Scientist: The target is a C40 family peptidase from Bacteroidota, and the binder is a nanobody, numbered sequentially rather than by an antibody scheme.

Target: MLNHRLLTFLESWYGTRYRYGGIDSTGIDCSAFVQSFLVTLYGVMLPRTSQEQFTQCRKIKKSALQEGDLVFFRTQRKKAVSHVGVYLRNNKFAHASTSSGVMISDLDESYYSARFAGAGRYRMENESSR

Starting nanobody: QVQLVESGGGLVQVGGSLRLSCVVSGSITRLLLIGWYRQAPGKRREMVADILGNSPPDYAGSVKGRFTISRDNAKKTSYLQMNNVKPEDTGVYYCRLAGVGDYWGQGTQVTVSS

Predicted structure:
Amino acid sequence: MLNHRLLTFLESWYGTRYRYGGIDSTGIDCSAFVQSFLVTLYGVMLPRTSQEQFTQCRKIKKSALQEGDLVFFRTQRKKAVSHVGVYLRNNKFAHASTSSGVMISDLDESYYSARFAGAGRYRMENESSR
Amino acid sequence: QVQLVESGGGLVQVGGSLRLSCVVSGSITRLLLIGWYRQAPGKRREMVADILGNSPPDYAGSVKGRFTISRDNAKKTSYLQMNNVKPEDTGVYYCRLAGVGDYWGQGTQVTVSS
């Protein structure tokens, strides 16, 4: 069951438009949204870009995803990670999409499934249980 | 101001079907989560099904394939279609709307009899 703090955070951001390099409610990019999510809910600070976030995270298997883990994508033909979101539960993740702004998507949707680059963890285990 | 009223509960035979409704009254802005939960005697309240944002519904493993959550935004109503019910589905069913606010209904009893 998703807790109220998490739902309140998500609703406050939901639909916020995407802006490359954006960092606030007037426009936010994917890695900045993830930064805001983790610092606000878990007190965890992240690197600024999705590639740095991917490079520096503890790599985890997709099957081991928990709330607050990061999910990374390659949305271009390059090998570099170009998109990131925060895993919630049941294959759902929150992210700032370029087309729809901040939203919740499903890892099993063909677009994201085909582009999945990896998963990573920054938060310590048991942080959500407090 | 915001009230949720469940209806459609009652007695149902094993293998039968029941449709629960949750009507919302009052002023509501955006709410991110629409859900159904249940509590059996002596057990904790558990999630049955929910819709988060515009994503596909989620279901508890015990009801997947048998229950369907849906909503009608024009009627401010969410539904839980319960098919092929089992004795384990007996309990009080609550609807929930959550986001900035966190609202619960009073509950409706579902009793599955053999």
């Amino acid at each position: 069951m998703l807790n109220h703090r998490l739902l309140t955070f998500l609703e406050s951001w939901y639909g916020t438009r995407y802006r490359y390099g954006g960092i606030d409610s007037t426009g936010i990019d994917c890695s900045a949204f993830v930064q805001s999510f983790l610092v606000t809910l878990y007190g965890v600070m992240l690197p600024r870009t999705s590639q740095e976030q991917f490079t520096q995270c503890r790599k985890i298997k997709k099957s081991a995803l928990q709330e607050g883990d990061l999910v990374f994508f390659r949305t271009q033909r390059k090998k570099a990670v170009s998109h990131v979101g925060v895993y919630l539960r049941n294959n759902k993740f929150a992210h700032a999409s370029t087309s729809s702004g901040v939203m919740i998507s499903d890892l099993d949707e063909s677009y994201y499934s085909a582009r999945f680059a990896g998963a990573g963890r920054y938060r310590m285990e048991n942080e959500s249980s407090r | 101001q915001v009230q949720l009223v469940e209806s459609g509960g009652g007695l149902v035979q094993v293998g039968g079907s029941l449709r629960l409704s949750c009507v919302v009254s009052g002023s509501i802005t955006r709410l991110l989560l629409i859900g159904w939960y249940r509590q059996a005697p002596g057990k904790r309240r558990e999630m049955v099904a929910d819709i988060l944002g515009n994503s596909p519904p989620d279901y508890a493993g015990s009801v997947k394939g048998r229950f369907t959550i849906s909503r009608d935004n024009a009627k401010k109503t969410s539904y839980l279609q319960m098919n092929n019910v089992k004795p384990e589905d007996t309990g009080v069913y609550y609807c929930r709307l959550a986001g900035v606010g966190d609202y619960w209904g009073q509950g409706t009893q579902v009793t599955v009899s053999s």

Where do they meet?

Colleague: Every structure and outcome here is computed, not measured. The site joins the target's N-terminal stretch, M1 to Y14, much of it helical, to a mostly strand surface bearing R89, K92 and I104. Binder L32 and L33 in CDR1 rest on the helix, and the CDR3 backbone hydrogen-bonds to it. In CDR2, L52 lies against target L2 and I104, D50 forms a salt bridge with target R89, and D58 pairs with both R89 and K92.

Scientist: What does N54D in the binder's CDR2 do?

Colleague: The calculation favors it, and this mutant becomes the incumbent, the design that further mutations build on. The asparagine only grazes target Y14, whereas the aspartate hydrogen-bonds to it through both backbone and side chain. Binder R30 also settles against Y14. A better hold on that tyrosine probably explains the gain.

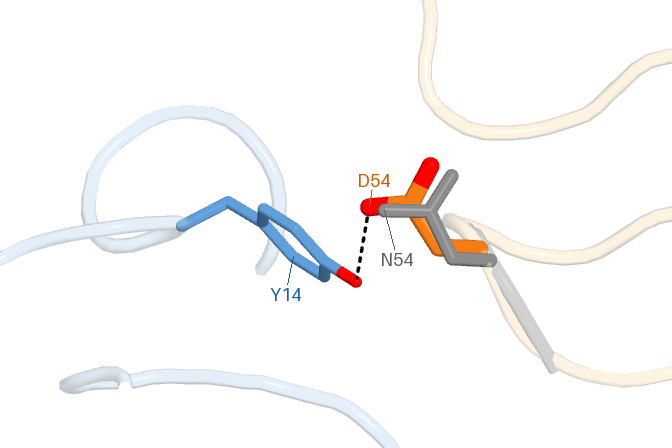
N54D beside target Y14, with the old side chain gray, the new one orange and target residues blue. The close-ups each come from a single predicted structure, whose polar contacts are dashed; the discussion ignores those that don't recur across predictions.

Scientist: And D58K, further along CDR2?

Colleague: It is strongly disfavored, and the model can no longer place the nanobody reliably. D58 pairs with target R89 and K92 and leans on N90, so a lysine presumably turns attraction into repulsion.

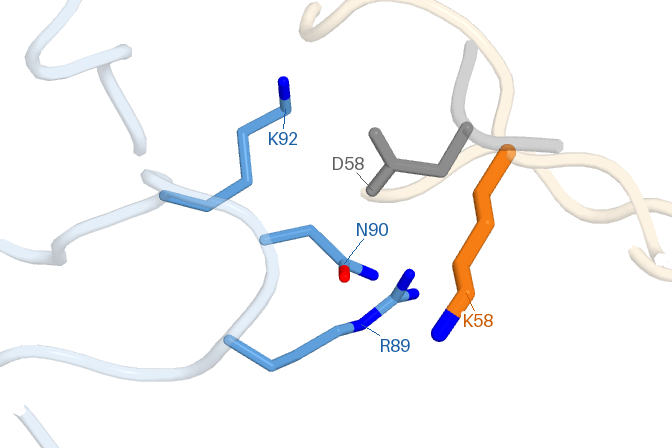
D58K with target R89, N90 and K92.

Scientist: How about R30K/D54P/P56D?

Colleague: By the model, that mutant is far less likely to bind, and its position is uncertain. In the incumbent, R30 and D54 engage target Y14, while P56 brushes target K92. Proline at 54 cannot reproduce the aspartate's hydrogen bonding, but any of the mutations could be responsible.

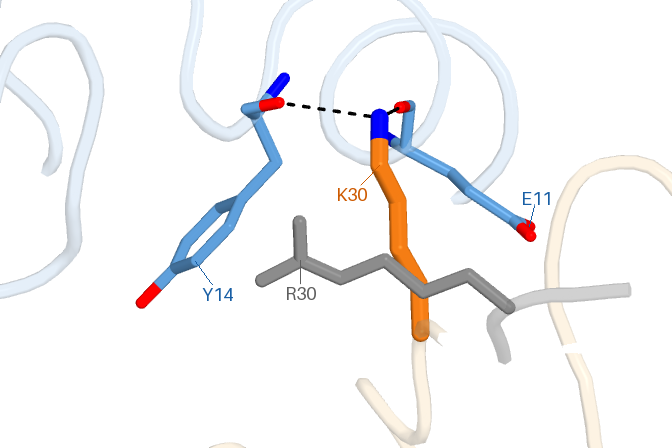
R30K with target E11 and Y14.

Scientist: What happens with T29M/S55M/P56N?

Colleague: The calculation has no real preference, so the incumbent stays. In CDR2, S55 contacts target K92, and methionine reaches on to I104, S105 and D106. Binder residue 29 still lacks a steady partner, and 56 stays marginal. New hydrogen bonds appear elsewhere, but D54 loses its bonds to target Y14, so gains and losses may cancel.

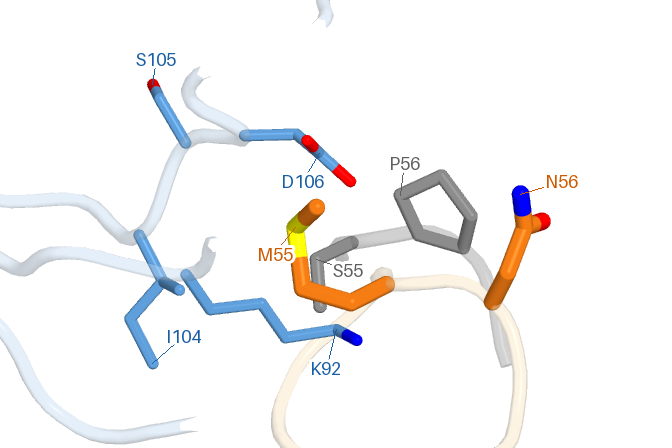
S55M and P56N with target K92, I104, S105 and D106.

Scientist: And L52M/G99Y/V100A?

Colleague: The modelled interface deteriorates sharply, leaving no dependable arrangement. L52 normally sits against the hydrophobic target residues L2 and I104, while the backbones of G99 and V100 in CDR3 bond to target T8 and E11. A tyrosine may not fit so near the helix, though its effect isn't isolated.

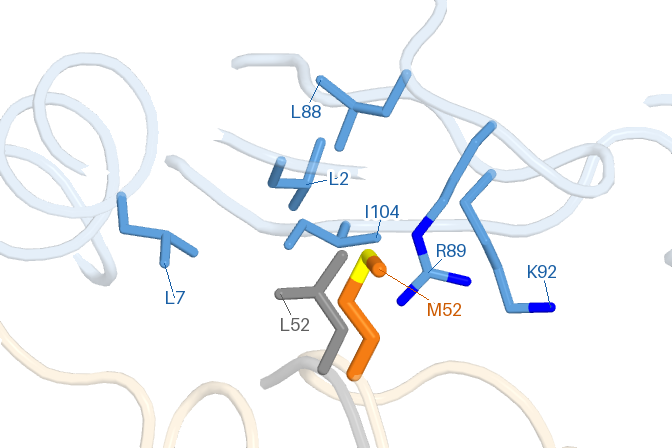
L52M among target L2, L7, L88, R89, K92 and I104.

Scientist: What about T29H/D54V/G101Q?

Colleague: It is heavily disfavored, with no trustworthy placement. Binder T29 has no steady contact and G101 only skims target H4. That makes D54V the natural suspect, since valine's side chain cannot hydrogen-bond to target Y14, but this is an inference.

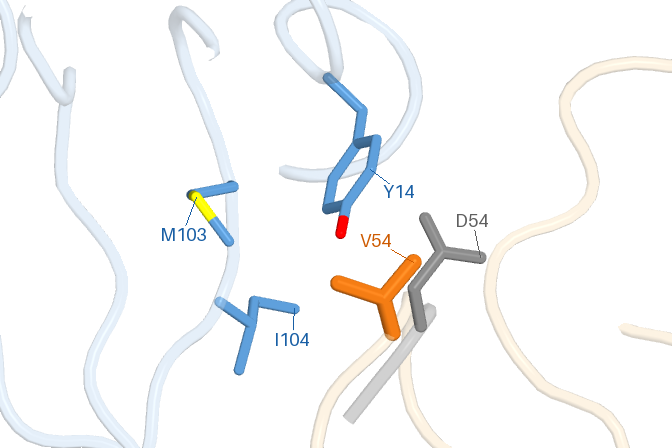
D54V with target Y14, M103 and I104.

Scientist: How does L33F/L52G/G101S fare?

Colleague: Binding becomes much less likely in the model, which finds no convincing complex. Binder L33 covers target L7, and L52 covers target L2 and I104, while G101 is peripheral. Phenylalanine might crowd this hydrophobic patch and glycine might leave a hole in it.

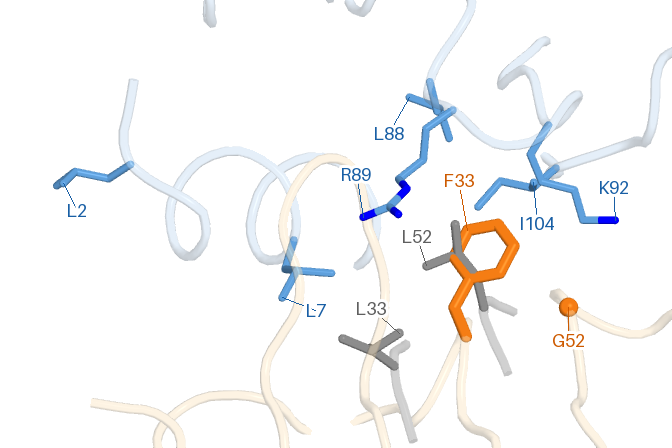
L33F and L52G among target L2, L7, L88, R89, K92 and I104.

Scientist: And L32P/D54G/D58Y?

Colleague: The calculation strongly disfavors it and cannot settle on a binding geometry. Each replaced residue has a job: L32 lies against target L10, E11, Y14 and I104, D54 bonds to target Y14, and D58 pairs with target R89 and K92. Packing, hydrogen bonding and charge all change together, so blame can't be assigned.

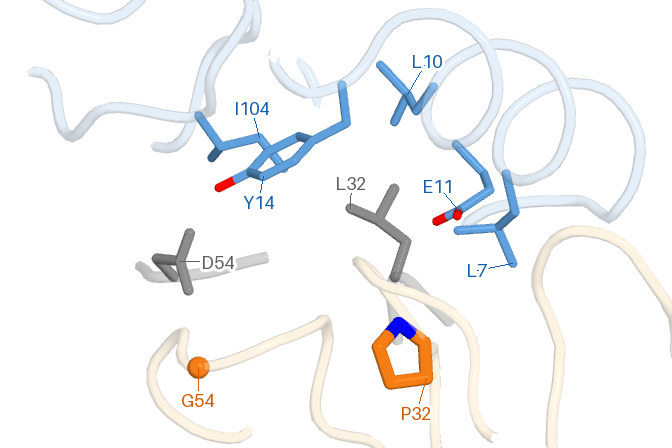
L32P and D54G with target L7, L10, E11, Y14 and I104.

Scientist: What comes of G53P/P56V/G99F?

Colleague: A large deterioration of the modelled interface, with no reliable placement. Binder G53 and P56 lightly touch target Y14 and K92, respectively, and G99's backbone bonds to target T8. An aromatic ring at 99 may again be too bulky, or proline may distort CDR2.

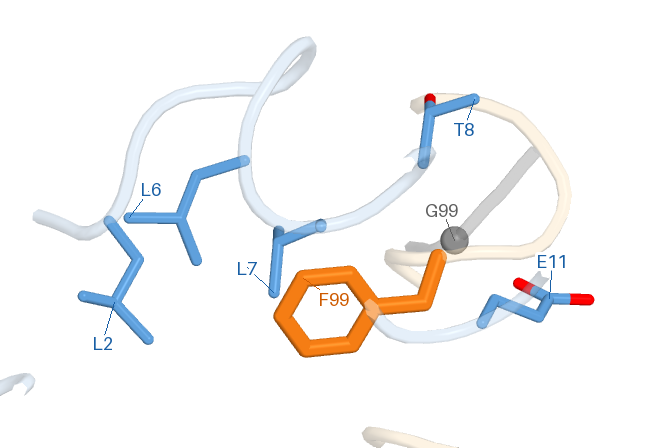
G99F, laid onto the earlier design's pose, with target L2, L6, L7, T8 and E11.

Scientist: What does D50N do alone?

Colleague: The model finds it less likely to bind. Asparagine is similar in size but uncharged, and the salt bridge to target R89 disappears with no steady contact replacing it. Binder D58 also loses R89, and D102 leaves target H4. The charge itself seems to matter at this CDR2 position.

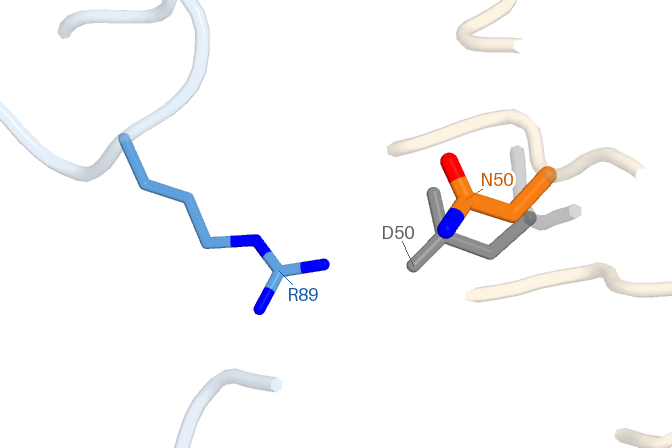
D50N with target R89.

Scientist: And S55L?

Colleague: The modelled interface is about as good as before, and the mutation isn't kept. Leucine retains target K92 and adds I104 and S105, while binder R96 bonds to the backbone of target L2. However, target Y14 loses its contact with R30 and its bond to D54's backbone. As in the methionine mutant, more contact here comes with less at Y14.

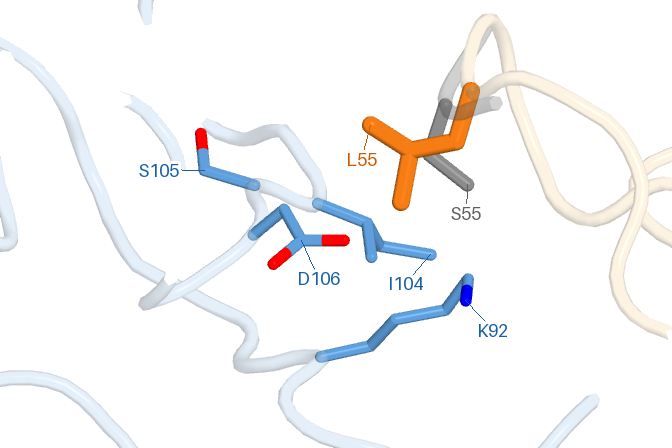
S55L with target K92, I104, S105 and D106.

Scientist: How about L32H/G101H/D102A?

Colleague: That one is disfavored by the calculation. Histidine at 32 keeps target E11 and Y14 but loses L10 and I104, as might be expected of a more polar residue. Alanine at 102 scarcely reaches target H4, and 101 stays marginal. Binder L33 and M47 gain contacts, but L52 loses target I104, and R30 and D54 lose contacts with target Y14.

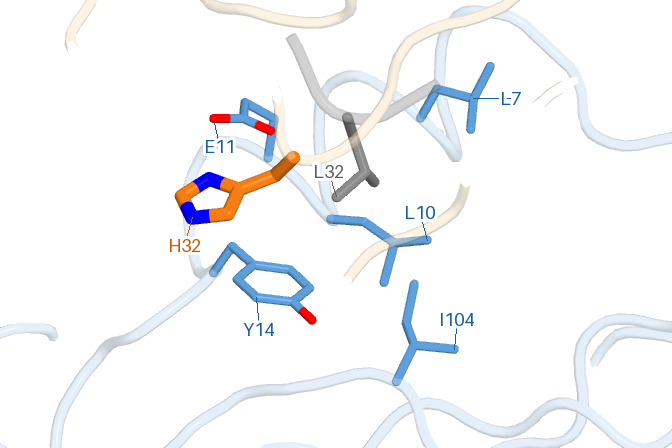
L32H with target L7, L10, E11, Y14 and I104.

Scientist: What about G99A in CDR3?

Colleague: The modelled interface improves, so G99A joins N54D in the incumbent. The contacts don't explain why. Glycine's backbone bond to target T8 gives way to glancing contacts with H4, L7, T8 and E11, and binder D102 no longer rests on H4. Perhaps alanine restrains the loop while remaining small enough to fit.

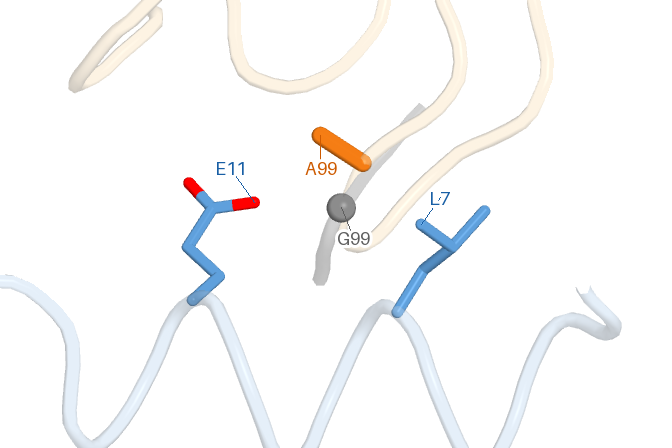
G99A with target L7 and E11.

Scientist: And S55D?

Colleague: It is far less likely to bind, by the model, and no clear complex emerges. S55 now lies against target K92 and I104. Despite that lysine, a carboxylate may be poorly accommodated beside hydrophobic I104 and near the target's acidic D106.

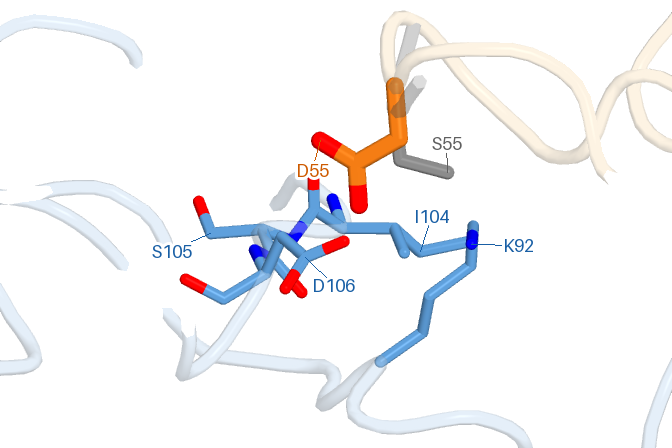
S55D with target K92, I104, S105 and D106.

Scientist: What does L32Y/D54I/P56E give?

Colleague: A strongly disfavored mutant that the model cannot dock with confidence. Tyrosine could crowd L32's place against target L7, L10, E11 and Y14, and isoleucine lacks D54's polar side chain. P56 now bonds through its backbone to target K92 and rests on D106, which might repel a glutamate. These effects can't be separated.

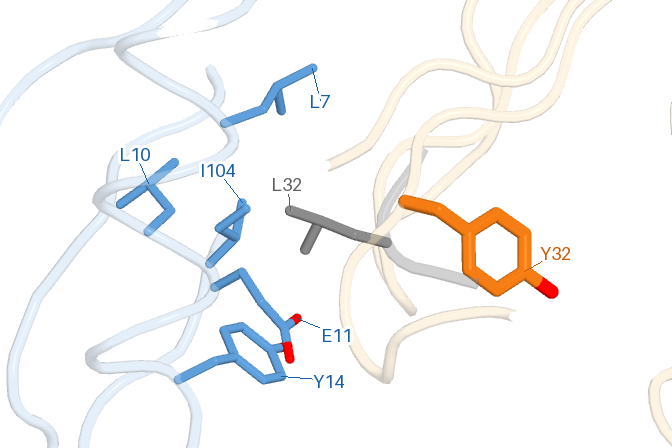
L32Y with target L7, L10, E11, Y14 and I104.

Scientist: And T29S/P56A/G101I?

Colleague: The calculation favors it, and all three mutations enter the incumbent. Serine at 29 turns a faint contact with target E11 into a hydrogen bond. A56 keeps the backbone bond to target K92 and adds one to D106, plausibly because alanine has the amide hydrogen that proline lacks. I101 remains peripheral. Binder A99 and D102 gain bonds to target H4 and D54 nestles against Y14, while binder L32 and V100 give up some helix contacts. No single mutation can take the credit.

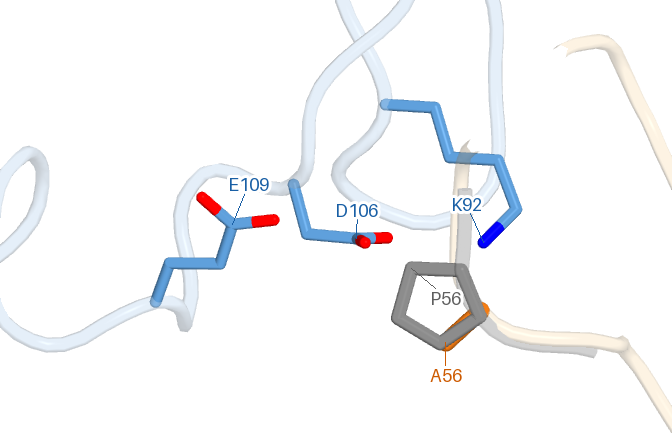
P56A with target K92, D106 and E109.

Scientist: How about S55A/V100D/I101T?

Colleague: It is more likely to bind, by the model, and becomes the incumbent. Alanine at 55 contacts target K92 and I104 just as serine does. In CDR3, residue 100 still only grazes target H4 and T8, and 101 grazes H4. The contacts leave the gain unexplained.

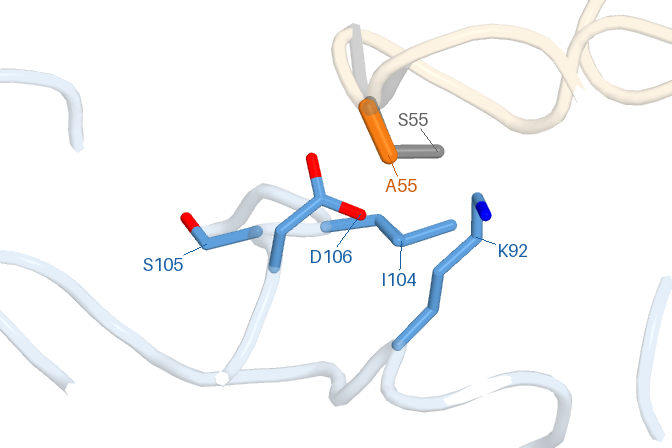
S55A with target K92, I104, S105 and D106.

Scientist: Which design comes out best overall?

Colleague: That one, carrying T29S/N54D/S55A/P56A/G99A/V100D/G101T. The calculation greatly favors it over the start and predicts its interface with confidence.

Final nanobody: QVQLVESGGGLVQVGGSLRLSCVVSGSISRLLLIGWYRQAPGKRREMVADILGDAAPDYAGSVKGRFTISRDNAKKTSYLQMNNVKPEDTGVYYCRLAADTDYWGQGTQVTVSS

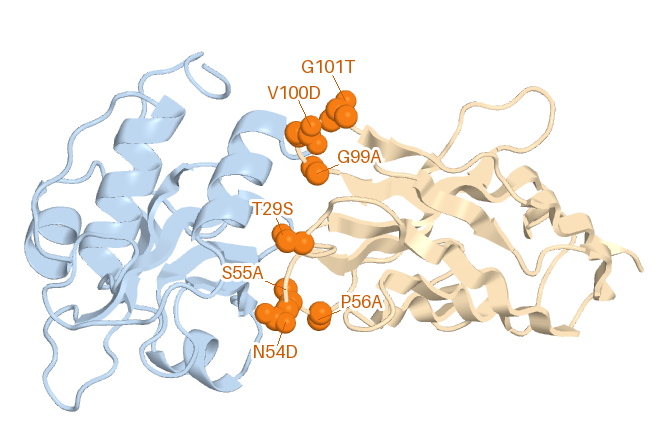
The whole final complex, with the target pale blue, the binder pale orange and side chains that differ from the start as orange spheres.

Scientist: So what does this target want from a binder?

Colleague: The predictions favor aspartates at binder 50 and 58, facing the basic patch of target R89 and K92, and at 54, bonding to target Y14. Single mutations support each. They also favor keeping leucines at 32, 33 and 52 against the target's helix and the hydrophobic surface around L2 and I104, although that evidence comes from combined mutations.

Small residues suit the neighboring binder positions. Alanine is preferred to glycine at 99, and alanines at 55 and 56 belong to favored mutants, with the backbone of 56 bonding to target K92 and D106. Binder A99 and D102 hold target H4.

The predictions argue against neutralizing 50, reversing the charge at 58 or putting aspartate at 55, and larger hydrophobic residues at 55 bring no net gain. More tentatively, they discourage aromatic rings at 99 and nonpolar replacements at 54.